# Mutating an antibody Fv against a conserved domain protein from Aquificota

The starting design was an antibody Fv directed at a conserved domain protein from Aquificota.

Target: MEIKVKYRGKEQVLRFDKEKVTASDILKALGLSSEHAFVAKNGEIASEDEIISPEDSIKVVNAISGG

Starting design: VH: EVQLVESGGGLVQPGGSLRLSCAASGFTISDYHIHWVRQAPGKGLEWVAYIAASVGVLSYADSVKGRFTISADTSKNTAYLQMNSLRAEDTAVYYCARSDVRGGVWSGFSYWGQGTLVTVSS VL: DIQMTQSPSSLSASVGDRVTITCRASQSIDYLLAWYQQKPGKAPKLLIYSASSLQSGVPSRFSGSGSGTDFTLTISSLQPEDFATYYCQQVLLVSSTFGQGTKVEIK

Here is the predicted structure of the unmutated complex.
Amino acid sequence: MEIKVKYRGKEQVLRFDKEKVTASDILKALGLSSEHAFVAKNGEIASEDEIISPEDSIKVVNAISGG
Amino acid sequence: EVQLVESGGGLVQPGGSLRLSCAASGFTISDYHIHWVRQAPGKGLEWVAYIAASVGVLSYADSVKGRFTISADTSKNTAYLQMNSLRAEDTAVYYCARSDVRGGVWSGFSYWGQGTLVTVSS
Amino acid sequence: DIQMTQSPSSLSASVGDRVTITCRASQSIDYLLAWYQQKPGKAPKLLIYSASSLQSGVPSRFSGSGSGTDFTLTISSLQPEDFATYYCQQVLLVSSTFGQGTKVEIK
């Protein structure tokens, strides 16, 4: 399953070798923890176990970590 | 201690295949991301492929898509790079590397293997 | 894809010199940039992560700066063991591409 994700202003495609993809899986694929980031699914914050589909608009947002 | 050891390199003819292994010790590969990075003789580093084994995510450089397959066997704590339809330009030292996370973001590759040489020549 | 362009491709310097290497990303990568040192026949060694944070065990003469698209690696006083090739890397995308490298040679 391919999920298109926007993270820090850049869109990329994540290719999963499974068909059940959660918001937590998106974070793990980007090397993020739910303590430092969250997924917005179709403009709304998703819980860690929320199911993601290829049609969803996915944005990943860091908690403020400063640069 | 954390260690990555590549193996499986060698001499192969164009159009041939090779499977590289990246044996990990001192950590569980499903807790991290494993990358393959290659370096042609006298050239720079080229990112090749990535696997996040715990979630089943794969990614490939355009130069190898459709020809290379990355995988992992978590029971053996080992990642693999299956290389098919090899070309002369695939000649390189192939490294595996572990990405680290610091402060909730990727921080680069702190651990690298020693590399394994793949030579594609007739 | 995010292209990483290093400058210069090579330089010659003497022990004690201040050396500056630049890296430019084709798009903003915030501070998600790493610097590596590589000596002939060896795997790369991580020097700097998150643009400016020094990796454990790396001498304090190495420093990094920048954010967004423009980044700099500085060696404040070049030592004999610092003659090597240096690479920058973006780590924003899972496809974590490298710059083409900068070779630092003894003058």
């Amino acid at each position: 399953m391919e999920i298109k994700v926007k993270y820090r202003g850049k869109e990329q495609v994540l290719r999963f070798d499974k068909e059940k993809v959660t918001a937590s899986d998106i974070l793990k694929a980007l090397g993020l923890s739910s303590e430092h980031a969250f997924v917005a699914k179709n403009g709304e914050i998703a819980s860690e176990d929320e199911i993601i589909s290829p049609e969803d608009s996915i944005k990943v947002v860091n908690a403020i970590s400063g640069g | 201690e954390v260690q990555l050891v590549e193996s499986g390199g060698g001499l192969v003819q164009p159009g041939g295949s090779l499977r590289l292994s990246c044996a990990a010790s001192g950590f569980t590969i499903s807790d991290y991301h494993i990358h393959w990075v290659r370096q042609a003789p006298g050239k720079g580093l080229e990112w090749v492929a990535y696997i996040a084994a715990s979630v089943g995510v794969l990614s490939y450089a355009d130069s190898v898509k459709g020809r290379f397959t990355i995988s992992a066997d978590t029971s053996k704590n080992t990642a693999y790079l299956q290389m098919n339809s090899l070309r002369a330009e695939d000649t390189a030292v192939y490294y595996c590397a572990r990405s680290d996370v610091r402060g909730g973001v990727w921080s680069g590759f702190s651990y690298w293997g020693q590399g394994t040489l793949v030579t594609v020549s007739s | 894809d995010i292209q990483m362009t290093q400058s210069p491709s090579s330089l010659s310097a003497s022990v004690g010199d201040r050396v500056t290497i630049t890296c430019r990303a084709s798009q903003s990568i915030d501070y998600l940039l790493a610097w590596y040192q590589q000596k002939p026949g060896k795997a790369p060694k991580l020097l700097i992560y998150s643009a400016s944070s020094l990796q454990s065990g790396v001498p304090s003469r190495f420093s990094g700066s920048g954010s967004g698209t423009d980044f700099t690696l500085t060696i404040s006083s070049l030592q004999p063991e610092d003659f090597a090739t240096y690479y920058c890397q973006q780590v924003l995308l899972v496809s974590s591409t490298f710059g083409q490298g900068t070779k630092v040679e003894i003058k």

All structures and binding outcomes here were predicted from models of the complex, not measured. Numbering is sequential along each chain. Binder residues are marked VH or VL, and unmarked residues are the target's.

VH CDR-H2 lay along target R15 to D17, pairing backbone with backbone, while VH H33, Y50 and W106 hydrogen-bonded to the helix spanning target K28 to L30. VL CDR-L1 gathered around target R8, and CDR-L3 covered Y7, K10 and Q12. This design was the first lead.

## Round 1: VH L to V at position 58; VL L to Y at position 92

The pair underperformed the starting design by a wide margin in silico and yielded no reliable pose. VH L58 had paired with the R15 backbone, and VL L92 had nestled against Y7, R8 and K10. Tyrosine may have been too bulky there.

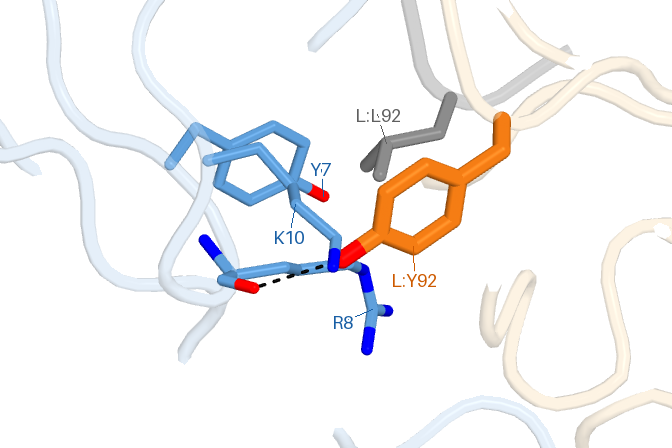
VL L to Y at position 92 beside target Y7, R8 and K10, with the old side chain gray, the new one orange and target residues blue. These views use one predicted model apiece and draw its polar contacts as dashes; the text follows the consensus of the predictions, so the two can differ.

## Round 2: VL L to F at position 92, L to K at 93 and V to A at 94

This variant also fell far short in silico, and its placement was uncertain. Besides enlarging VL 92 and trimming VL V94, whose backbone had bonded to Q12, it put a positive charge where VL L93 had touched K10, possibly causing repulsion.

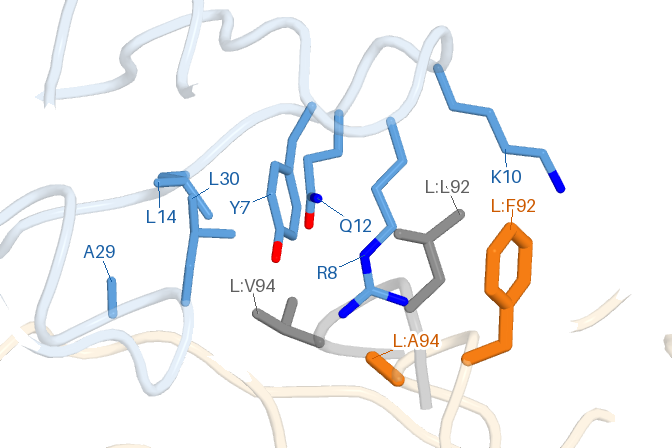
VL L to F at position 92 and V to A at 94, with target Y7, R8, K10, Q12 and L14.

## Round 3: VH G to A at position 103 and G to P at 104; VL L to I at position 92

Predicted performance was about unchanged, so the lead stayed. In CDR-H3, VH A103 grazed G31, while VH P104 met H36 and made a backbone bond to N62. VL I92 kept K10 and bonded to Q12 through its backbone, but lost Y7 and R8, perhaps offsetting the gains.

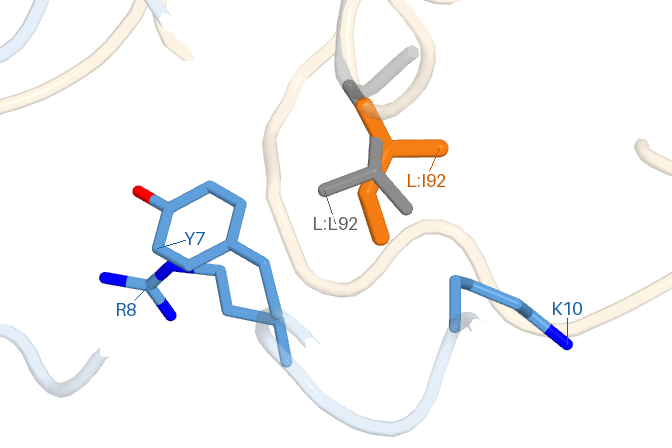
VL L to I at position 92, near target Y7, R8 and K10.

## Round 4: VH W to P at position 106; VL Y to H at position 31

The variant outperformed the starting design in silico and became the current lead. VH W106 had bonded to the L30 backbone and rested on L30 and G31, whereas proline only brushed the target. VL H31 gave up tyrosine's hydrogen bond to R8. These losses do not explain the gain, though proline may have stiffened CDR-H3 usefully.

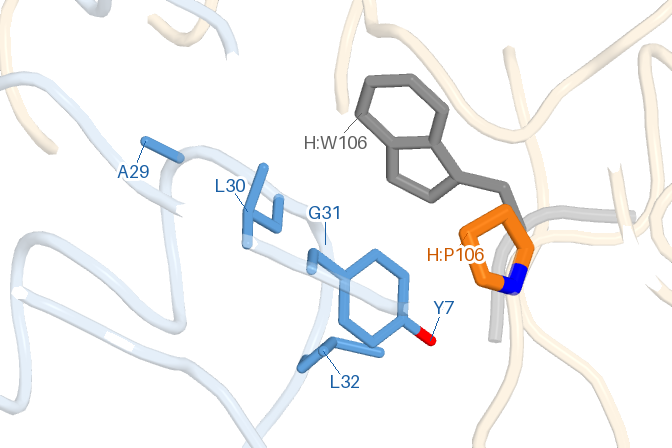
VH W to P at position 106, with target Y7, L30, G31 and L32.

## Round 5: VH S to D at position 54, V to A at 57 and V to E at 105

In silico, this trio greatly outperformed the current lead and replaced it. VH V105 had only skimmed the target, but glutamate formed a salt bridge with R8. VH D54 stayed at the edge of K28, now with a complementary charge, and the smaller VH A57 still lay against F16 and A29.

Elsewhere, VH L58 settled onto R15, VL V94 reached L14 and L30, and VH K65 no longer sat near the like-charged R15. Better charge matching and a closer fit plausibly helped, but no mutation was tested alone.

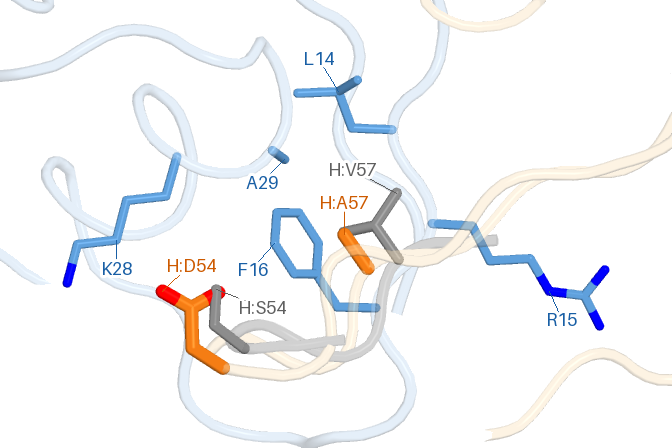
VH V to A at position 57 and S to D at 54, with target F16, K28 and A29.

## Round 6: VH L to N at position 58 and G to S at 104; VL L to I at position 93

These mutations roughly matched the current lead in silico and were not kept. VH N58 preserved the backbone pairing with R15 but lost leucine's packing there. VH S104 added contact with H36 and VL I93 with K10, possibly compensating.

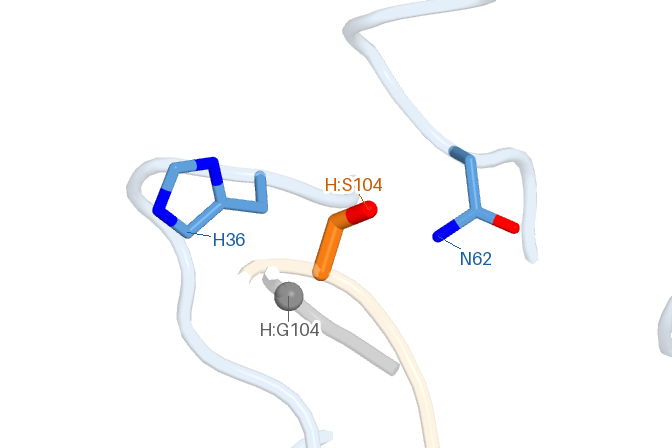
VH G to S at position 104, beside target H36 and N62.

## Round 7: VL H to M at position 31 and L to R at 32

The pair badly underperformed in silico. VL M31 lost histidine's faint touch on R8. Where VL L32 had packed against R8, arginine now placed one positive charge beside another, a likely source of the penalty.

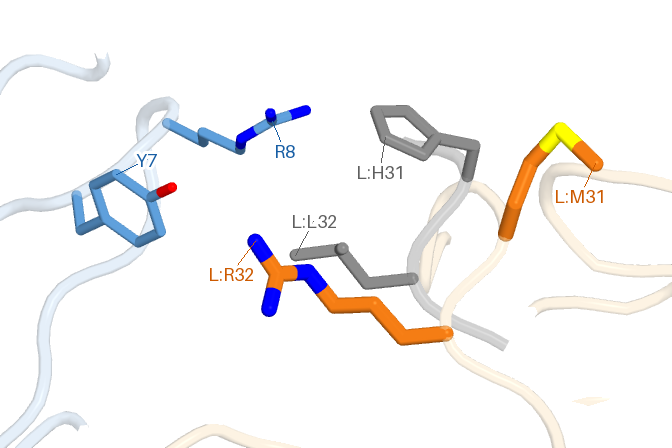
VL L to R at position 32 and H to M at 31, near target Y7 and R8.

## Round 8: VH A to R at position 57; VL L to G at position 92

Predicted performance dropped steeply, and no dependable pose emerged. Arginine may not have fitted where VH A57 met F16 and A29, while glycine removed the VL side chain that had covered Y7, R8 and K10.

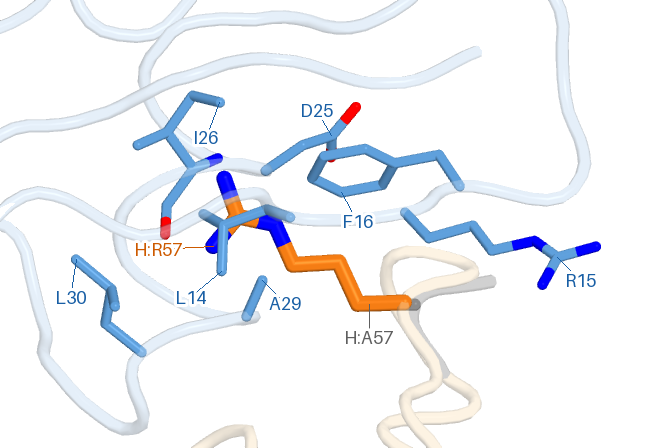
VH A to R at position 57, overlaid on the earlier design's pose, with target F16, A29 and L30.

## Round 9: VH Y to I at position 50 and G to Q at 104; VL L to I at position 32

The current lead far outperformed this variant in silico, and the model could not place it confidently. Isoleucine lacks the hydroxyl that VH Y50 had offered the A29 backbone. The other mutations could have disturbed VH G104's backbone bond to N62 or VL L32's fit against R8.

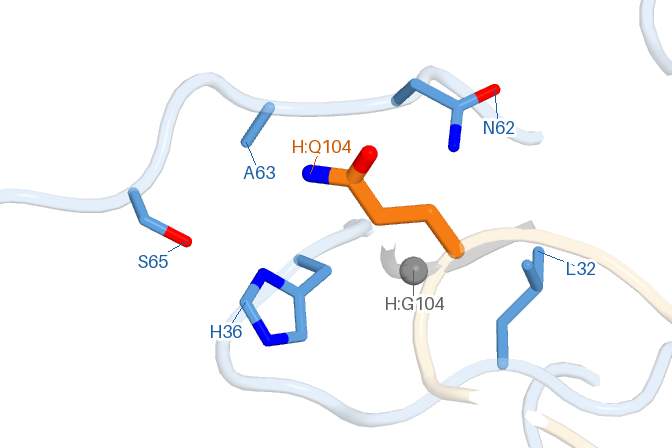
VH G to Q at position 104, with target L32, H36 and N62.

## Round 10: VH V to W at position 55; VL V to N at position 94

This pair underperformed severely in silico, leaving the binding mode unresolved. VH V55 had fitted among F16, D25 and K28, probably too tight a space for tryptophan. Polar asparagine seemed ill suited to replace VL V94 against hydrophobic L14 and L30.

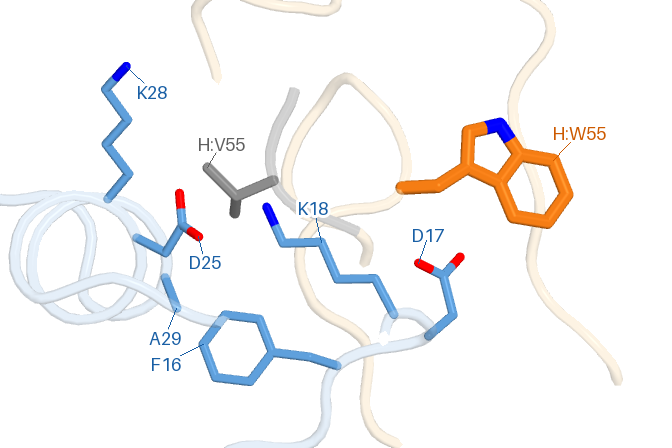
VH V to W at position 55, overlaid on the earlier design's pose, with target F16, D25 and K28.

## Round 11: VH A to Q at position 57; VL L to V at position 92

A large decline followed in silico. VH Q57 still touched F16 and A29, but the shorter VL V92 lost K10. VH H33 lost its hold on L30 and its bond to A29, and VH G104 its bond to N62, suggesting that the Fv had shifted.

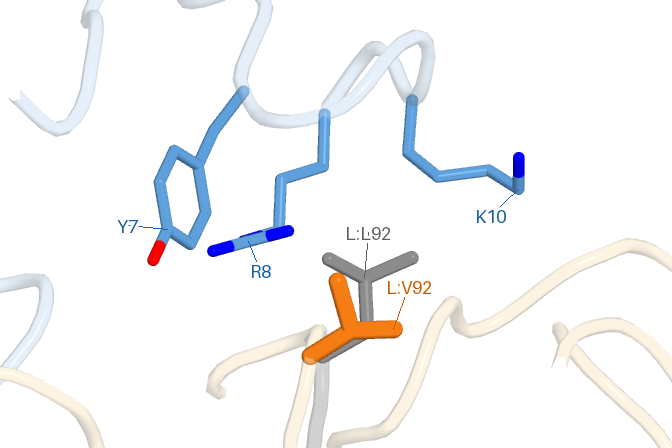
VL L to V at position 92, with target Y7, R8 and K10.

## Round 12: VH V to F at position 55, L to F at 58 and V to Y at 101

The three aromatics underperformed the current lead in silico. VH F58 extended its packing to D17 and VH Y101 stayed on G31, but VH F55 lost all of valine's contacts. As with tryptophan, the ring may have been too large.

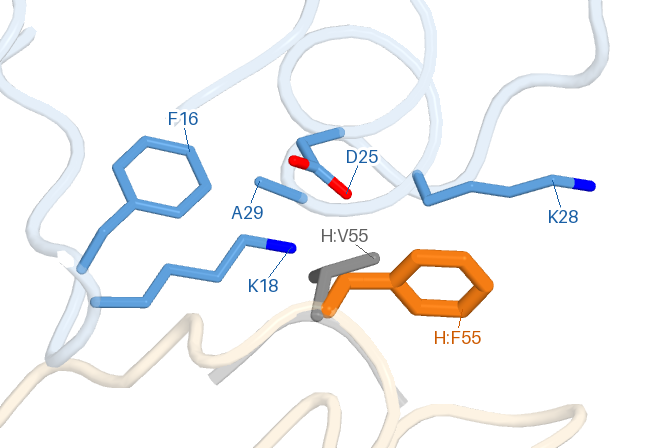
VH V to F at position 55, near target F16, D25 and K28.

## Round 13: VH Y to N at position 50 and L to I at 58

Here too, the variant underperformed in silico. VH I58 retained both pairing and packing with R15, whereas VH N50, presumably too short, lost tyrosine's bond to A29. Nearby VH H33 also lost its bond to that residue.

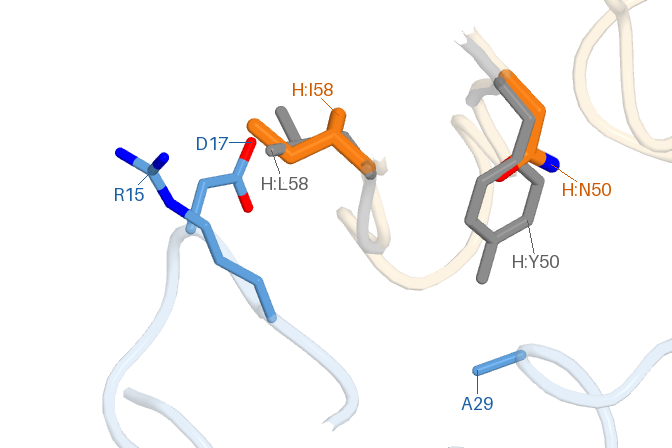
VH L to I at position 58 and Y to N at 50, with target R15, D17 and A29.

## Round 14: VH G to N at position 104; VL D to E at position 30

The result was level with the current lead in silico, and neither mutation was retained. VH N104 kept the backbone bond to N62 and added contact with H36. VL E30 preserved the salt bridge with R8, suggesting that either acid could serve.

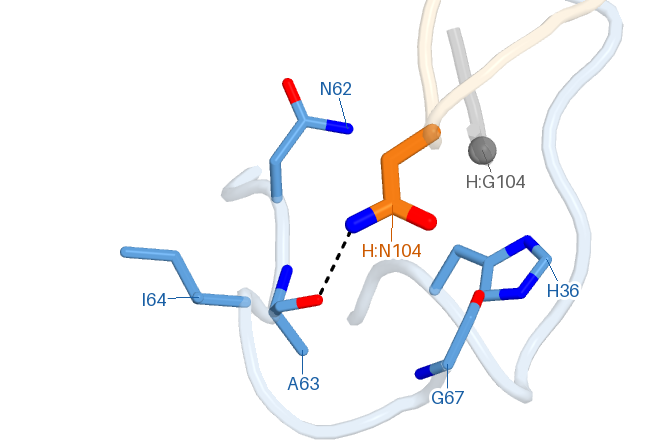
VH G to N at position 104, beside target H36 and N62.

## Round 15: VH H to Q at position 33 and P to W at 106

In silico, the current lead outperformed this pair. In CDR-H1, VH Q33 still bonded to the K28 and A29 backbone but lost histidine's bond to G31 and its packing on A29 and L30. VH P106 had come to rest on L32, which the restored tryptophan merely grazed. Either loss could have mattered.

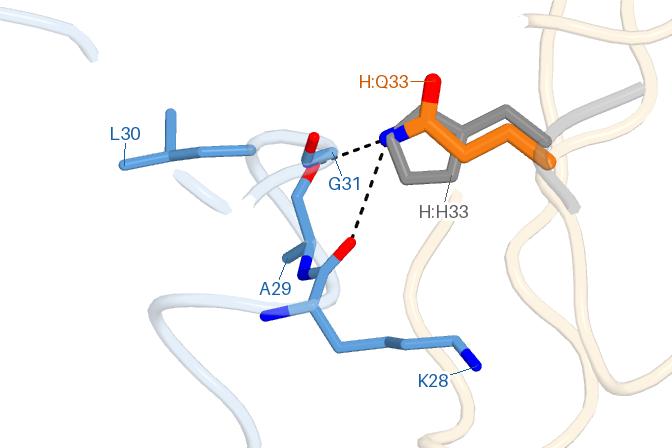
VH H to Q at position 33, with target K28, A29, L30 and G31.

## Round 16: VH G to S at position 56; VL S to Y at position 96

This combination outperformed the current lead in silico and took its place. VH S56 kept glycine's backbone pairing with D17 and added packing on D17 and K18. VL 96, previously out of contact, now brushed A29. VH P106 reached G31 and VL S28 bonded to K10, gains that may have helped outweigh lost contacts at VH H33 and V55.

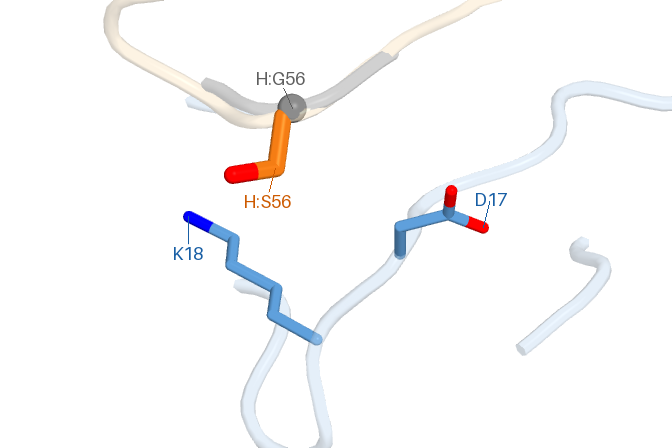
VH G to S at position 56, beside target D17 and K18.

## Round 17: VH G to P at position 103; VL L to H at position 93

The variant underperformed heavily in silico. VH P103 skimmed H36 as glycine had, and VL H93 kept Q12 while adding K10, although VL S28 lost its bond to K10. The contacts did not account for so large a drop.

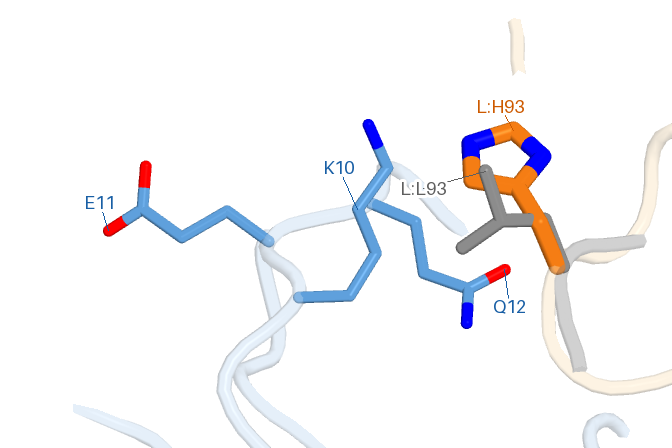
VL L to H at position 93, with target K10, E11 and Q12.

## Round 18: VH S to N at position 56; VL D to E at position 30 and L to Y at 92

These mutations left the design far behind the current lead in silico. VH N56 lost K18, while VL E30 kept its salt bridge. VL Y92 bonded to the R8 backbone but gave up Y7, K10 and Q12, and VL V94 slipped off L14. Tyrosine seemed the likeliest cause, given its wider losses.

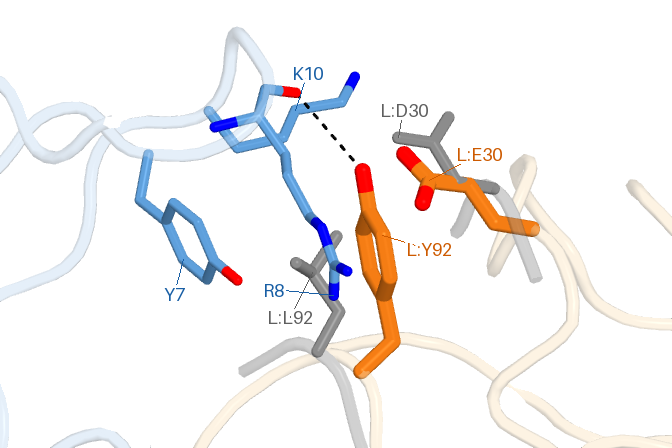
VL L to Y at position 92 and D to E at 30, with target Y7, R8 and K10.

## The final design

The best design came from round 16 and far outperformed the start in silico, with a confidently modeled interface. It carried VH D54, S56, A57, E105 and P106, plus VL H31 and Y96.

Final design: VH: EVQLVESGGGLVQPGGSLRLSCAASGFTISDYHIHWVRQAPGKGLEWVAYIAADVSALSYADSVKGRFTISADTSKNTAYLQMNSLRAEDTAVYYCARSDVRGGEPSGFSYWGQGTLVTVSS VL: DIQMTQSPSSLSASVGDRVTITCRASQSIDHLLAWYQQKPGKAPKLLIYSASSLQSGVPSRFSGSGSGTDFTLTISSLQPEDFATYYCQQVLLVSYTFGQGTKVEIK

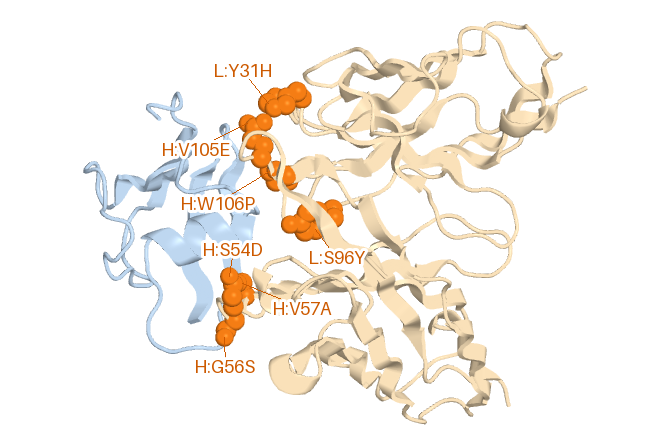
The whole final complex, with the target pale blue, the binder pale orange and side chains that differ from the start as orange spheres.

## What this target wants

The predictions favored acids facing the target's basic residues: VH E105 and an acid at VL 30 for R8, and VH D54 for K28, a salt bridge in the final model. They also favored compact side chains at VH 55 to 57, with the VH 56 and 58 backbone paired to D17 and R15. VH H33 and Y50 anchored the helix, with proline at VH 106 alongside. In CDR-L3, VL L92, L93 and V94 covered the surface from Y7 to L14.

VH 104 tolerated proline, serine and asparagine without net gain. The changes to avoid appeared to be positive charge near R8 or K10, large side chains at VH 55 or 57, shorter ones at VH 50, and aromatic or smaller residues at VL 92. Because mutations always came in groups, these preferences remain inferences.